Researcher: A phenylalanine on a helical face of the CRISPR-associated endoribonuclease Cas2 sits at the centre of the site for this nanobody. Numbering is sequential along each chain.

The target is: MKNMRCIYVVYDIQDDGLRSNLANILLFYGLHRVQYSVFNGLISMEDKYNLLREINSLSIGKEDKIHIFDLCKNCMSNAIMIGKIDEGKEHIIF

The starting nanobody is: QVQLVESGGALVQPGGSLRLSCAASGFTLSFYNIRWYRQAPGKEREWVAGMKSSSGSTSYEDSVKGRFTISRDDARNTVYLQMNSLKPEDTAVYYCNVFLYKNYWGQGTQVTVSS

In silico complex, binder last:
Amino acid sequence: MKNMRCIYVVYDIQDDGLRSNLANILLFYGLHRVQYSVFNGLISMEDKYNLLREINSLSIGKEDKIHIFDLCKNCMSNAIMIGKIDEGKEHIIF
Amino acid sequence: QVQLVESGGALVQPGGSLRLSCAASGFTLSFYNIRWYRQAPGKEREWVAGMKSSSGSTSYEDSVKGRFTISRDDARNTVYLQMNSLKPEDTAVYYCNVFLYKNYWGQGTQVTVSS
Repeated sequence: MKNMRCIYVVYDIQDDGLRSNLANILLFYGLHRVQYSVFNGLISMEDKYNLLREINSLSIGKEDKIHIFDLCKNCMSNAIMIGKIDEGKEHIIF
Repeated sequence: QVQLVESGGALVQPGGSLRLSCAASGFTLSFYNIRWYRQAPGKEREWVAGMKSSSGSTSYEDSVKGRFTISRDDARNTVYLQMNSLKPEDTAVYYCNVFLYKNYWGQGTQVTVSS
């Protein structure tokens, strides 16, 4: 299935172990870190479903937050990234 | 009942090779995403390699790309991690992992890369 989604995952998690665990999951699904607590990338519909199942299974704390933004390709292509990315590279990932 | 048993960890010199095995029981391995993680002393567990059930596609953490290869033998219900060009920083306990309705882990196998 080639129906790809552009997603951003933004989180604020207090526990270091849980925070690291989430980051590892996101890396497995092919997302990459764009800020300390922000990942984005392209993901298939099936992988998005499995990612959401896995995230939903986390026992997050009362003050923890995980937001997932599903962006259209045009919306993602208009994103503006300011600052250093990938050793001085600036790019928008599709 | 779901069980994962890792084996194949050893002491090896830098530049050497090692193959880890993870034998699964209680479920059909090919129906689920399977991952290898590692944990060095005093560090958080980190994802190393994975194989997706949806496509069979493989993926790797940047520091191991080109050196490690994940593979699966469906007849033996076993996943492998072939590790080549080993470096001291690869020293860790290696775990296999599957997510069914929760995460399941093996007991781990120790890999030590030292001269």

What surrounds that ring?

Modeller: Every structure and binding outcome here is a computational prediction, not a measurement. The ring is target F28, and binder N33, R35, W47 and K52 gather around it. R35 and K52 also form salt bridges with target E54 and D47, respectively. The nanobody's framework meets target S20, N24 and L27, while its CDR3 lies along target R53, E54 and S57. Each variant is compared with the reference, the best design so far.

Researcher: Take I34M with L100I. Binder I34 grazes target F28, and the backbone of L100 hydrogen-bonds to target R53. What is the predicted effect on binding?

Modeller: Improvement. Both substitutions enter the reference. M34 has no lasting target contact and I100 keeps the backbone bond, so the contacts don't explain the gain.

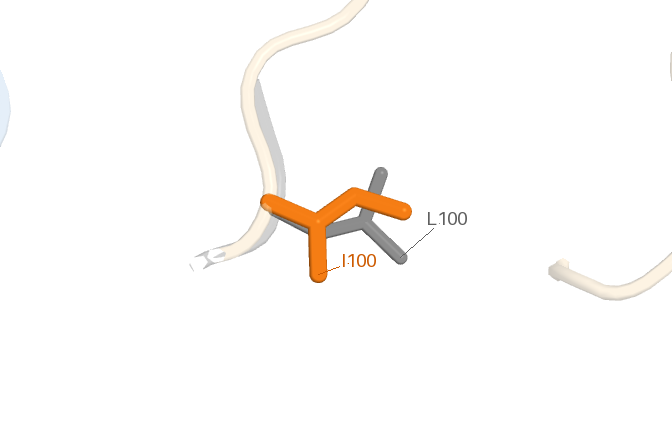
Binder L100I, with no target residue near enough to draw; close-ups show old side chains in gray, new ones in orange and target residues in blue. The close-ups each come from a single predicted structure, whose polar contacts are dashed; the description keeps to bonds found in a majority of the models.

Researcher: Binder S54 hydrogen-bonds to target E46, and N103 brushes target E54. Tell me plainly whether S54H with N103P helps or harms predicted binding.

Modeller: It helps, and both carry forward. H54 makes no steady contact here, and P103 skims target S57. Proline may stiffen CDR3, but its effect can't be separated from the histidine's.

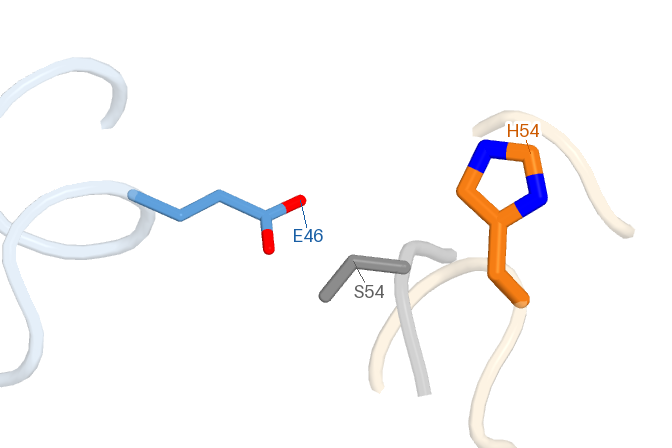
Binder S54H beside target E46.

Researcher: In CDR2, M51 lightly touches target F28, and S55 has no regular partner. Do M51I and S55D tend to improve or spoil modelled binding?

Modeller: They tend to improve it, and join the reference. The contacts stay the same, so any benefit may lie in the loop's own shape.

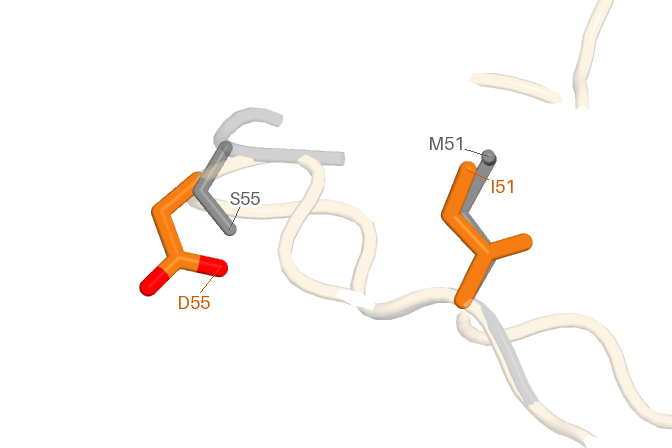
Binder M51I and S55D, with no target residue near enough to draw.

Researcher: Binder K52 lies against target F28 and Y29 and pairs with D47, while H54 now rests on target E46. In the model, do K52E and H54Y tighten or loosen the complex?

Modeller: They loosen it greatly, leaving no reliable pose. Glutamate would replace a salt bridge with repulsion from D47, a likely cause, though the tyrosine may contribute.

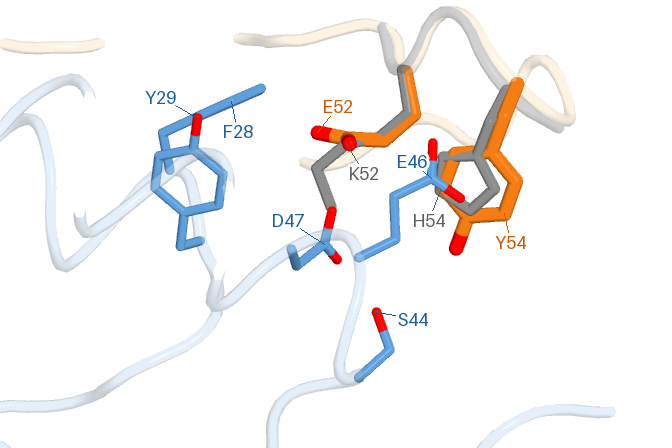
Binder K52E and H54Y on the reference pose, near target F28, Y29, E46 and D47.

Researcher: Binder F31 has no stable contact, and Y101 just reaches target R53 and S57. Is F31S with Y101T a predicted improvement?

Modeller: No, it's on par, so the reference stays. S31 remains unengaged and T101 keeps the same light touch. Neither aromatic ring appears essential.

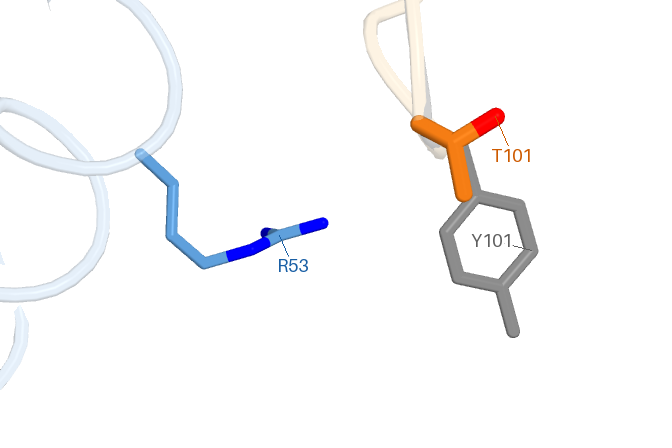
Binder Y101T beside target R53.

Researcher: Binder G50 grazes target F28, and Y101 still skims R53 and S57. Is G50T with Y101W predicted to bind more strongly?

Modeller: No, far more weakly, with no convincing placement. Glycine has no side chain, so threonine may crowd F28, although the bulky tryptophan could also be responsible.

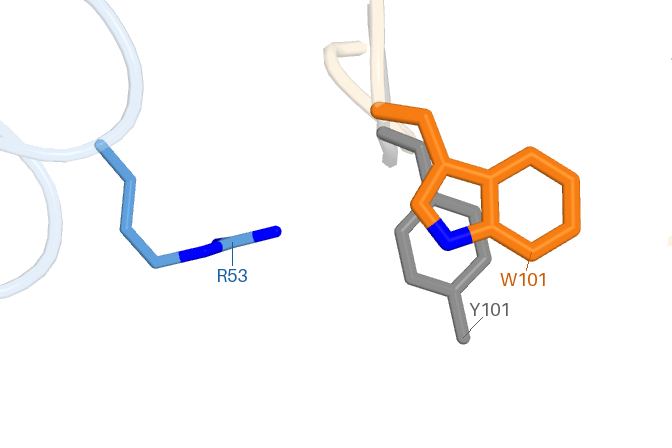
Binder Y101W on the reference pose, beside target R53.

Researcher: Binder R35 rests on target F28 and pairs with E54, while I100 bonds to target R53 through its backbone. Sum up the prediction for R35I with I100E.

Modeller: Decline, and a large one. E100 keeps the backbone bond, but I35 only brushes E54 and the pose shifts. Binder Y37 and R45 lose target N24, and binder E44 leaves S20. Instead, the R45 and W47 backbones bond to target N21, and N33 bonds to Y29. The lost salt bridge plausibly matters, as might the added negative charge.

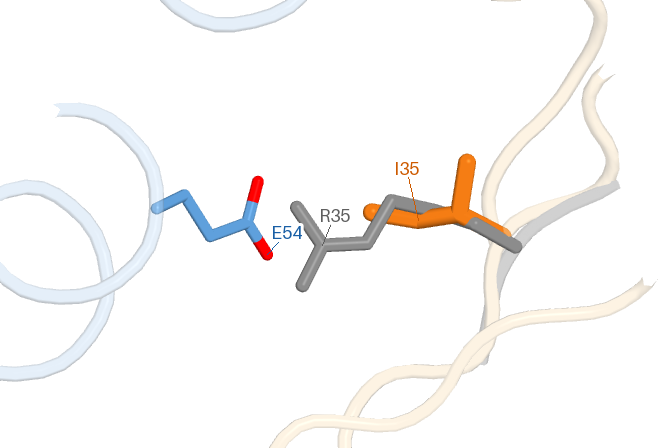
Binder R35I beside target E54, with the old binder laid onto the new pose.

Researcher: Do R35G and G50Y, at the E54 salt bridge and the light F28 contact, help or harm predicted binding?

Modeller: They harm it badly, and the model cannot settle on a pose. Glycine removes the arginine's charge and packing, while tyrosine adds bulk where there may be no room.

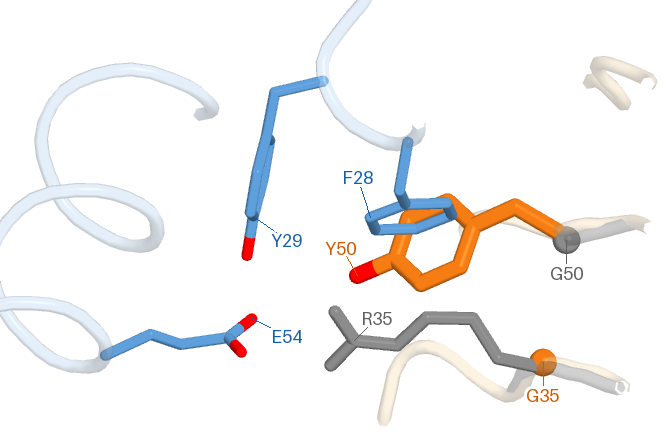
Binder R35G and G50Y on the reference pose, near target F28, Y29 and E54.

Researcher: Binder N33 sits against target F28, and I100 supplies the backbone bond to R53. Do N33S and I100G improve or spoil modelled binding?

Modeller: They spoil it severely, and no dependable complex emerges. Serine may cover less of F28. Glycine can still make a backbone bond, but its flexibility might unsettle CDR3.

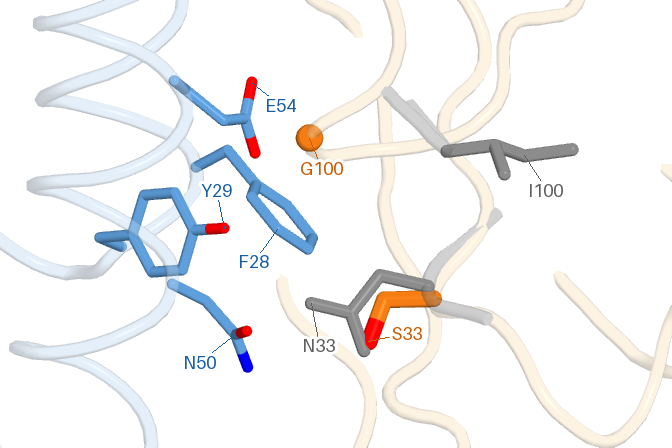
Binder N33S and I100G on the reference pose, near target F28, Y29, N50 and E54.

Researcher: Binder F99 lies across target R53, E54 and S57, and G50 borders F28. Do G50Y and F99Y tighten or loosen the modelled complex?

Modeller: They loosen it sharply, and its arrangement becomes uncertain. F99Y adds only a hydroxyl, which may fit poorly, but crowding from Y50 could suffice.

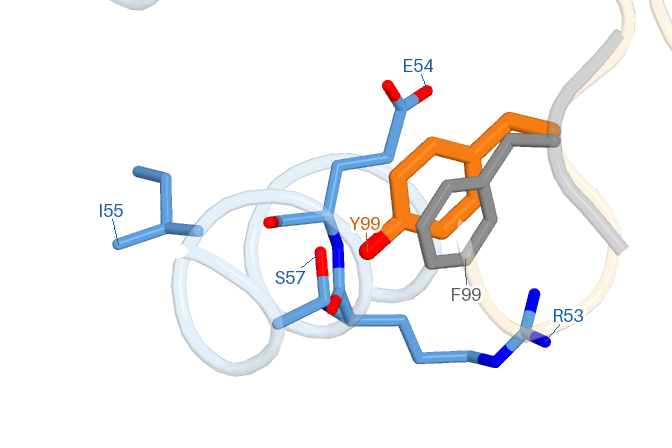
Binder F99Y on the reference pose, near target R53, E54, I55 and S57.

Researcher: Binder I51 has a faint contact with target F28, and F99 covers that R53 to S57 patch. Is I51N with F99W a predicted improvement?

Modeller: No, it's a big step backward, without a trustworthy pose. Tryptophan may be too large for the patch, and polar asparagine may weaken the packing that supports CDR2.

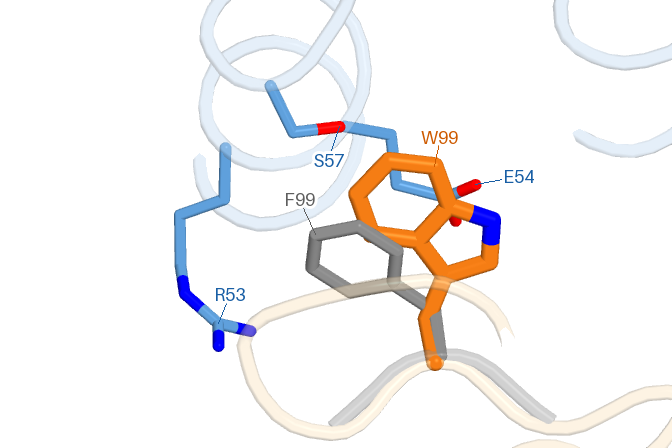
Binder F99W on the reference pose, near target R53, E54 and S57.

Researcher: Binder S59 grazes target F28, and P103 grazes target S57. Is S59A with P103I a stronger binder in the model?

Modeller: No, much weaker, with no clear docking position. Such slight contacts don't explain it, though losing the proline could alter the shape of CDR3.

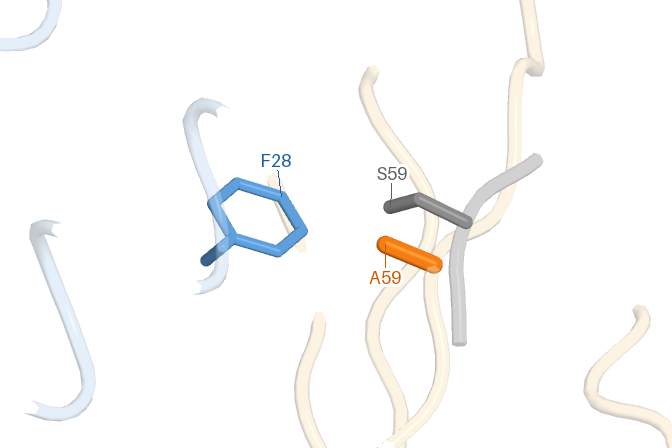
Binder S59A beside target F28.

Researcher: R35H and F99M change two binder residues that meet target E54, one by a salt bridge and one by packing. What is the predicted consequence, briefly?

Modeller: A steep decline. H35 still lies on F28 and hydrogen-bonds to E54, and M99 covers the same patch as before. Yet binder Y37 and R45 lose target N24, and binder E44 leaves S20 and approaches the like-charged target D15. New bonds from N33 to target Y29 and from R45 to target N21 apparently don't compensate. Keeping the same partners seems insufficient without arginine's reach and charge, phenylalanine's flat ring, or both.

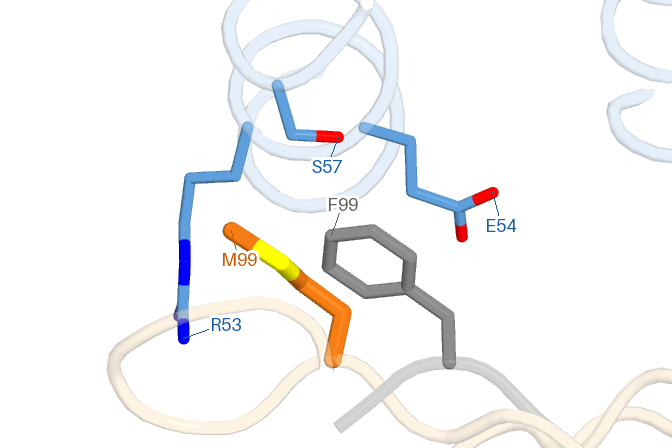
Binder F99M near target R53, E54 and S57.

Researcher: R35A and G50D replace the arginine paired with target E54 and the glycine beside F28. Do they help or harm in the prediction?

Modeller: They harm it greatly, and no pose is credible. The pair removes a positive charge and adds a negative one, which probably suits this acidic part of the target poorly.

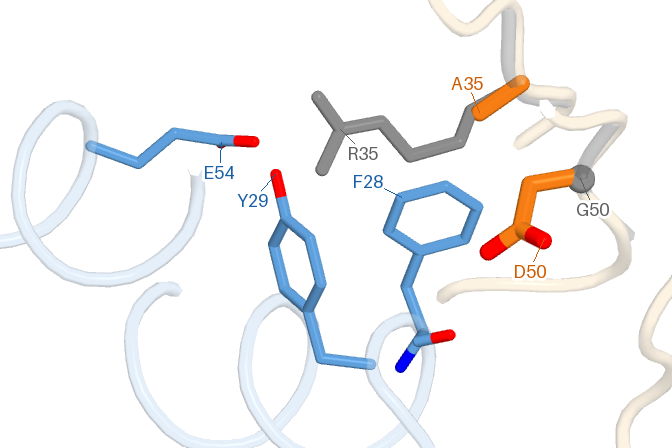
Binder R35A and G50D on the reference pose, near target F28, Y29 and E54.

Researcher: Binder N33 and R35 both touch target F28, with R35 also engaging E54. Does N33R with R35G tend to improve or spoil predicted binding?

Modeller: It spoils it by a wide margin, leaving the placement unresolved. An arginine at 33 apparently cannot stand in for the one at 35, and may itself obstruct the fit.

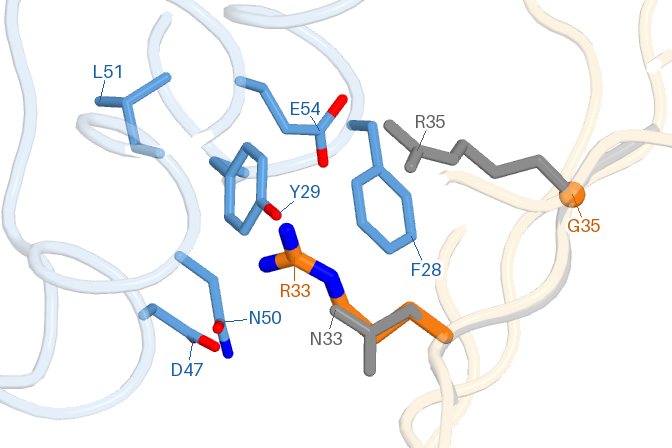
Binder N33R and R35G on the reference pose, near target F28, Y29, D47 and E54.

Researcher: Do R35Y and F99H, replacing the salt bridge to target E54 and the ring along R53 and S57, tighten or loosen the modelled complex?

Modeller: They loosen it drastically, and no firm pose remains. Tyrosine cannot supply the charge, and histidine is smaller and more polar than phenylalanine. Either could be the cause.

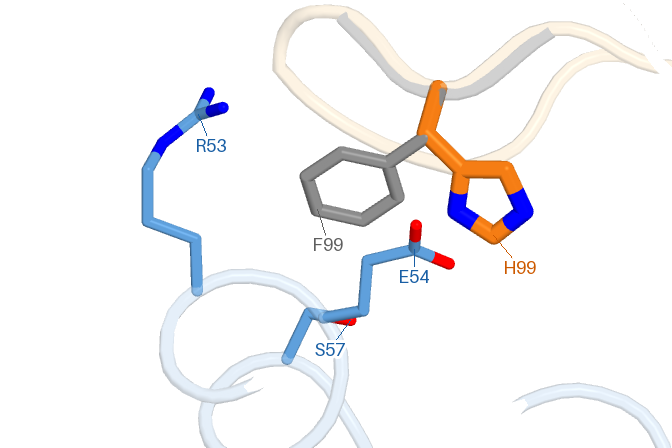
Binder F99H on the reference pose, near target R53, E54 and S57.

Researcher: Within CDR3, F99 rests on target R53, E54 and S57, and P103 brushes S57. Is F99L with P103A a predicted improvement?

Modeller: No, it's a major setback, with no well-defined complex. Leucine is hydrophobic but lacks a flat face, and alanine may relax the loop.

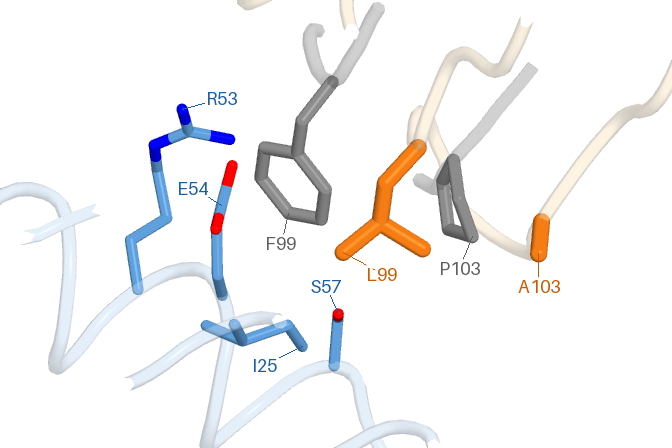
Binder F99L and P103A near target I25, R53, E54 and S57.

Researcher: Binder G50 borders target F28, and K52 touches F28, Y29 and D47. Is G50L with K52L expected to bind more strongly?

Modeller: No, far more weakly, and the nanobody has no assured position. Leucine might seem suited to aromatic neighbours, but it loses the D47 salt bridge at 52 and may clash at 50.

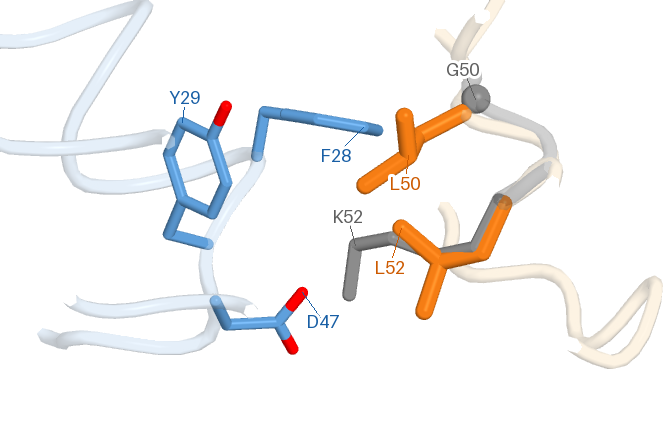
Binder K52L and G50L on the reference pose, near target F28, Y29 and D47.

Researcher: Binder N33 contacts target F28, and Y101 skims R53 and S57. In short, what is predicted for N33R with Y101K?

Modeller: A large decline, with no reliable pose. Arginine may be too big beside F28, and lysine may be repelled by R53. Extra positive charge seems no general remedy, despite the target's acidic residues.

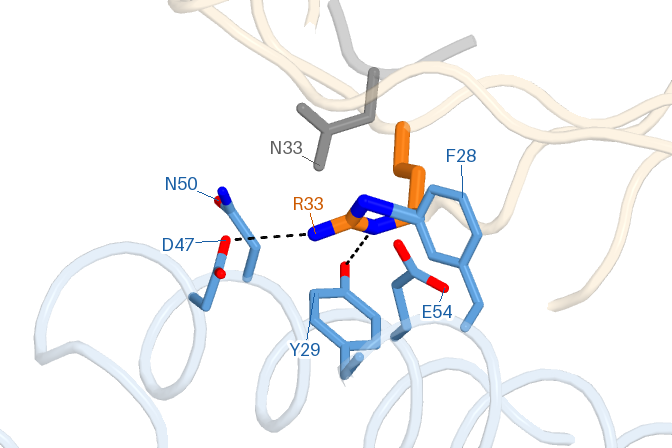
Binder N33R near target F28, Y29, D47, N50 and E54.

Researcher: Which design is best overall?

Modeller: The one carrying I34M, L100I, S54H, N103P, M51I and S55D. It is predicted to bind far better than the start, with moderate confidence in the interface.

Its sequence is: QVQLVESGGALVQPGGSLRLSCAASGFTLSFYNMRWYRQAPGKEREWVAGIKSHDGSTSYEDSVKGRFTISRDDARNTVYLQMNSLKPEDTAVYYCNVFIYKPYWGQGTQVTVSS

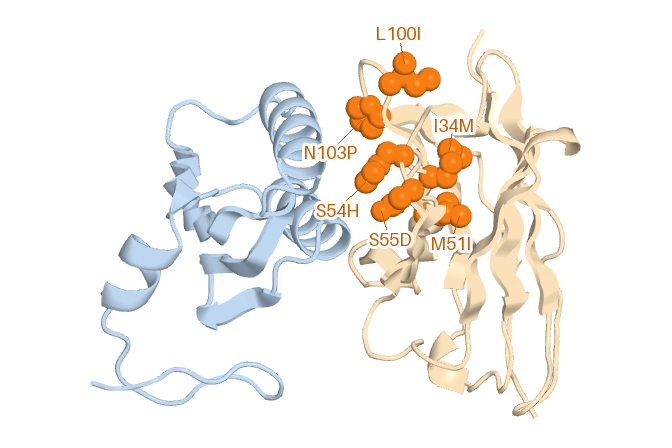
The final complex, with the target pale blue, the binder pale orange and side chains that differ from the start as orange spheres.

Researcher: What does this target want from a binder?

Modeller: The predictions favor enclosing target F28 with a compact N33, an aromatic W47 and the long side chains of R35 and K52, whose positive tips reach target E54 and D47. They favor phenylalanine at 99 against target R53, E54 and S57, the backbone bond from 100 to R53, and framework contacts with target S20 and N24. The gains come at the margins, in variants that leave this core intact.

Since the substitutions come in pairs, individual roles remain inferences. Still, the predictions favor avoiding any side chain at 50, loss of the positive charge at 35 or 52, and replacement of N33, F99 or, once in place, P103.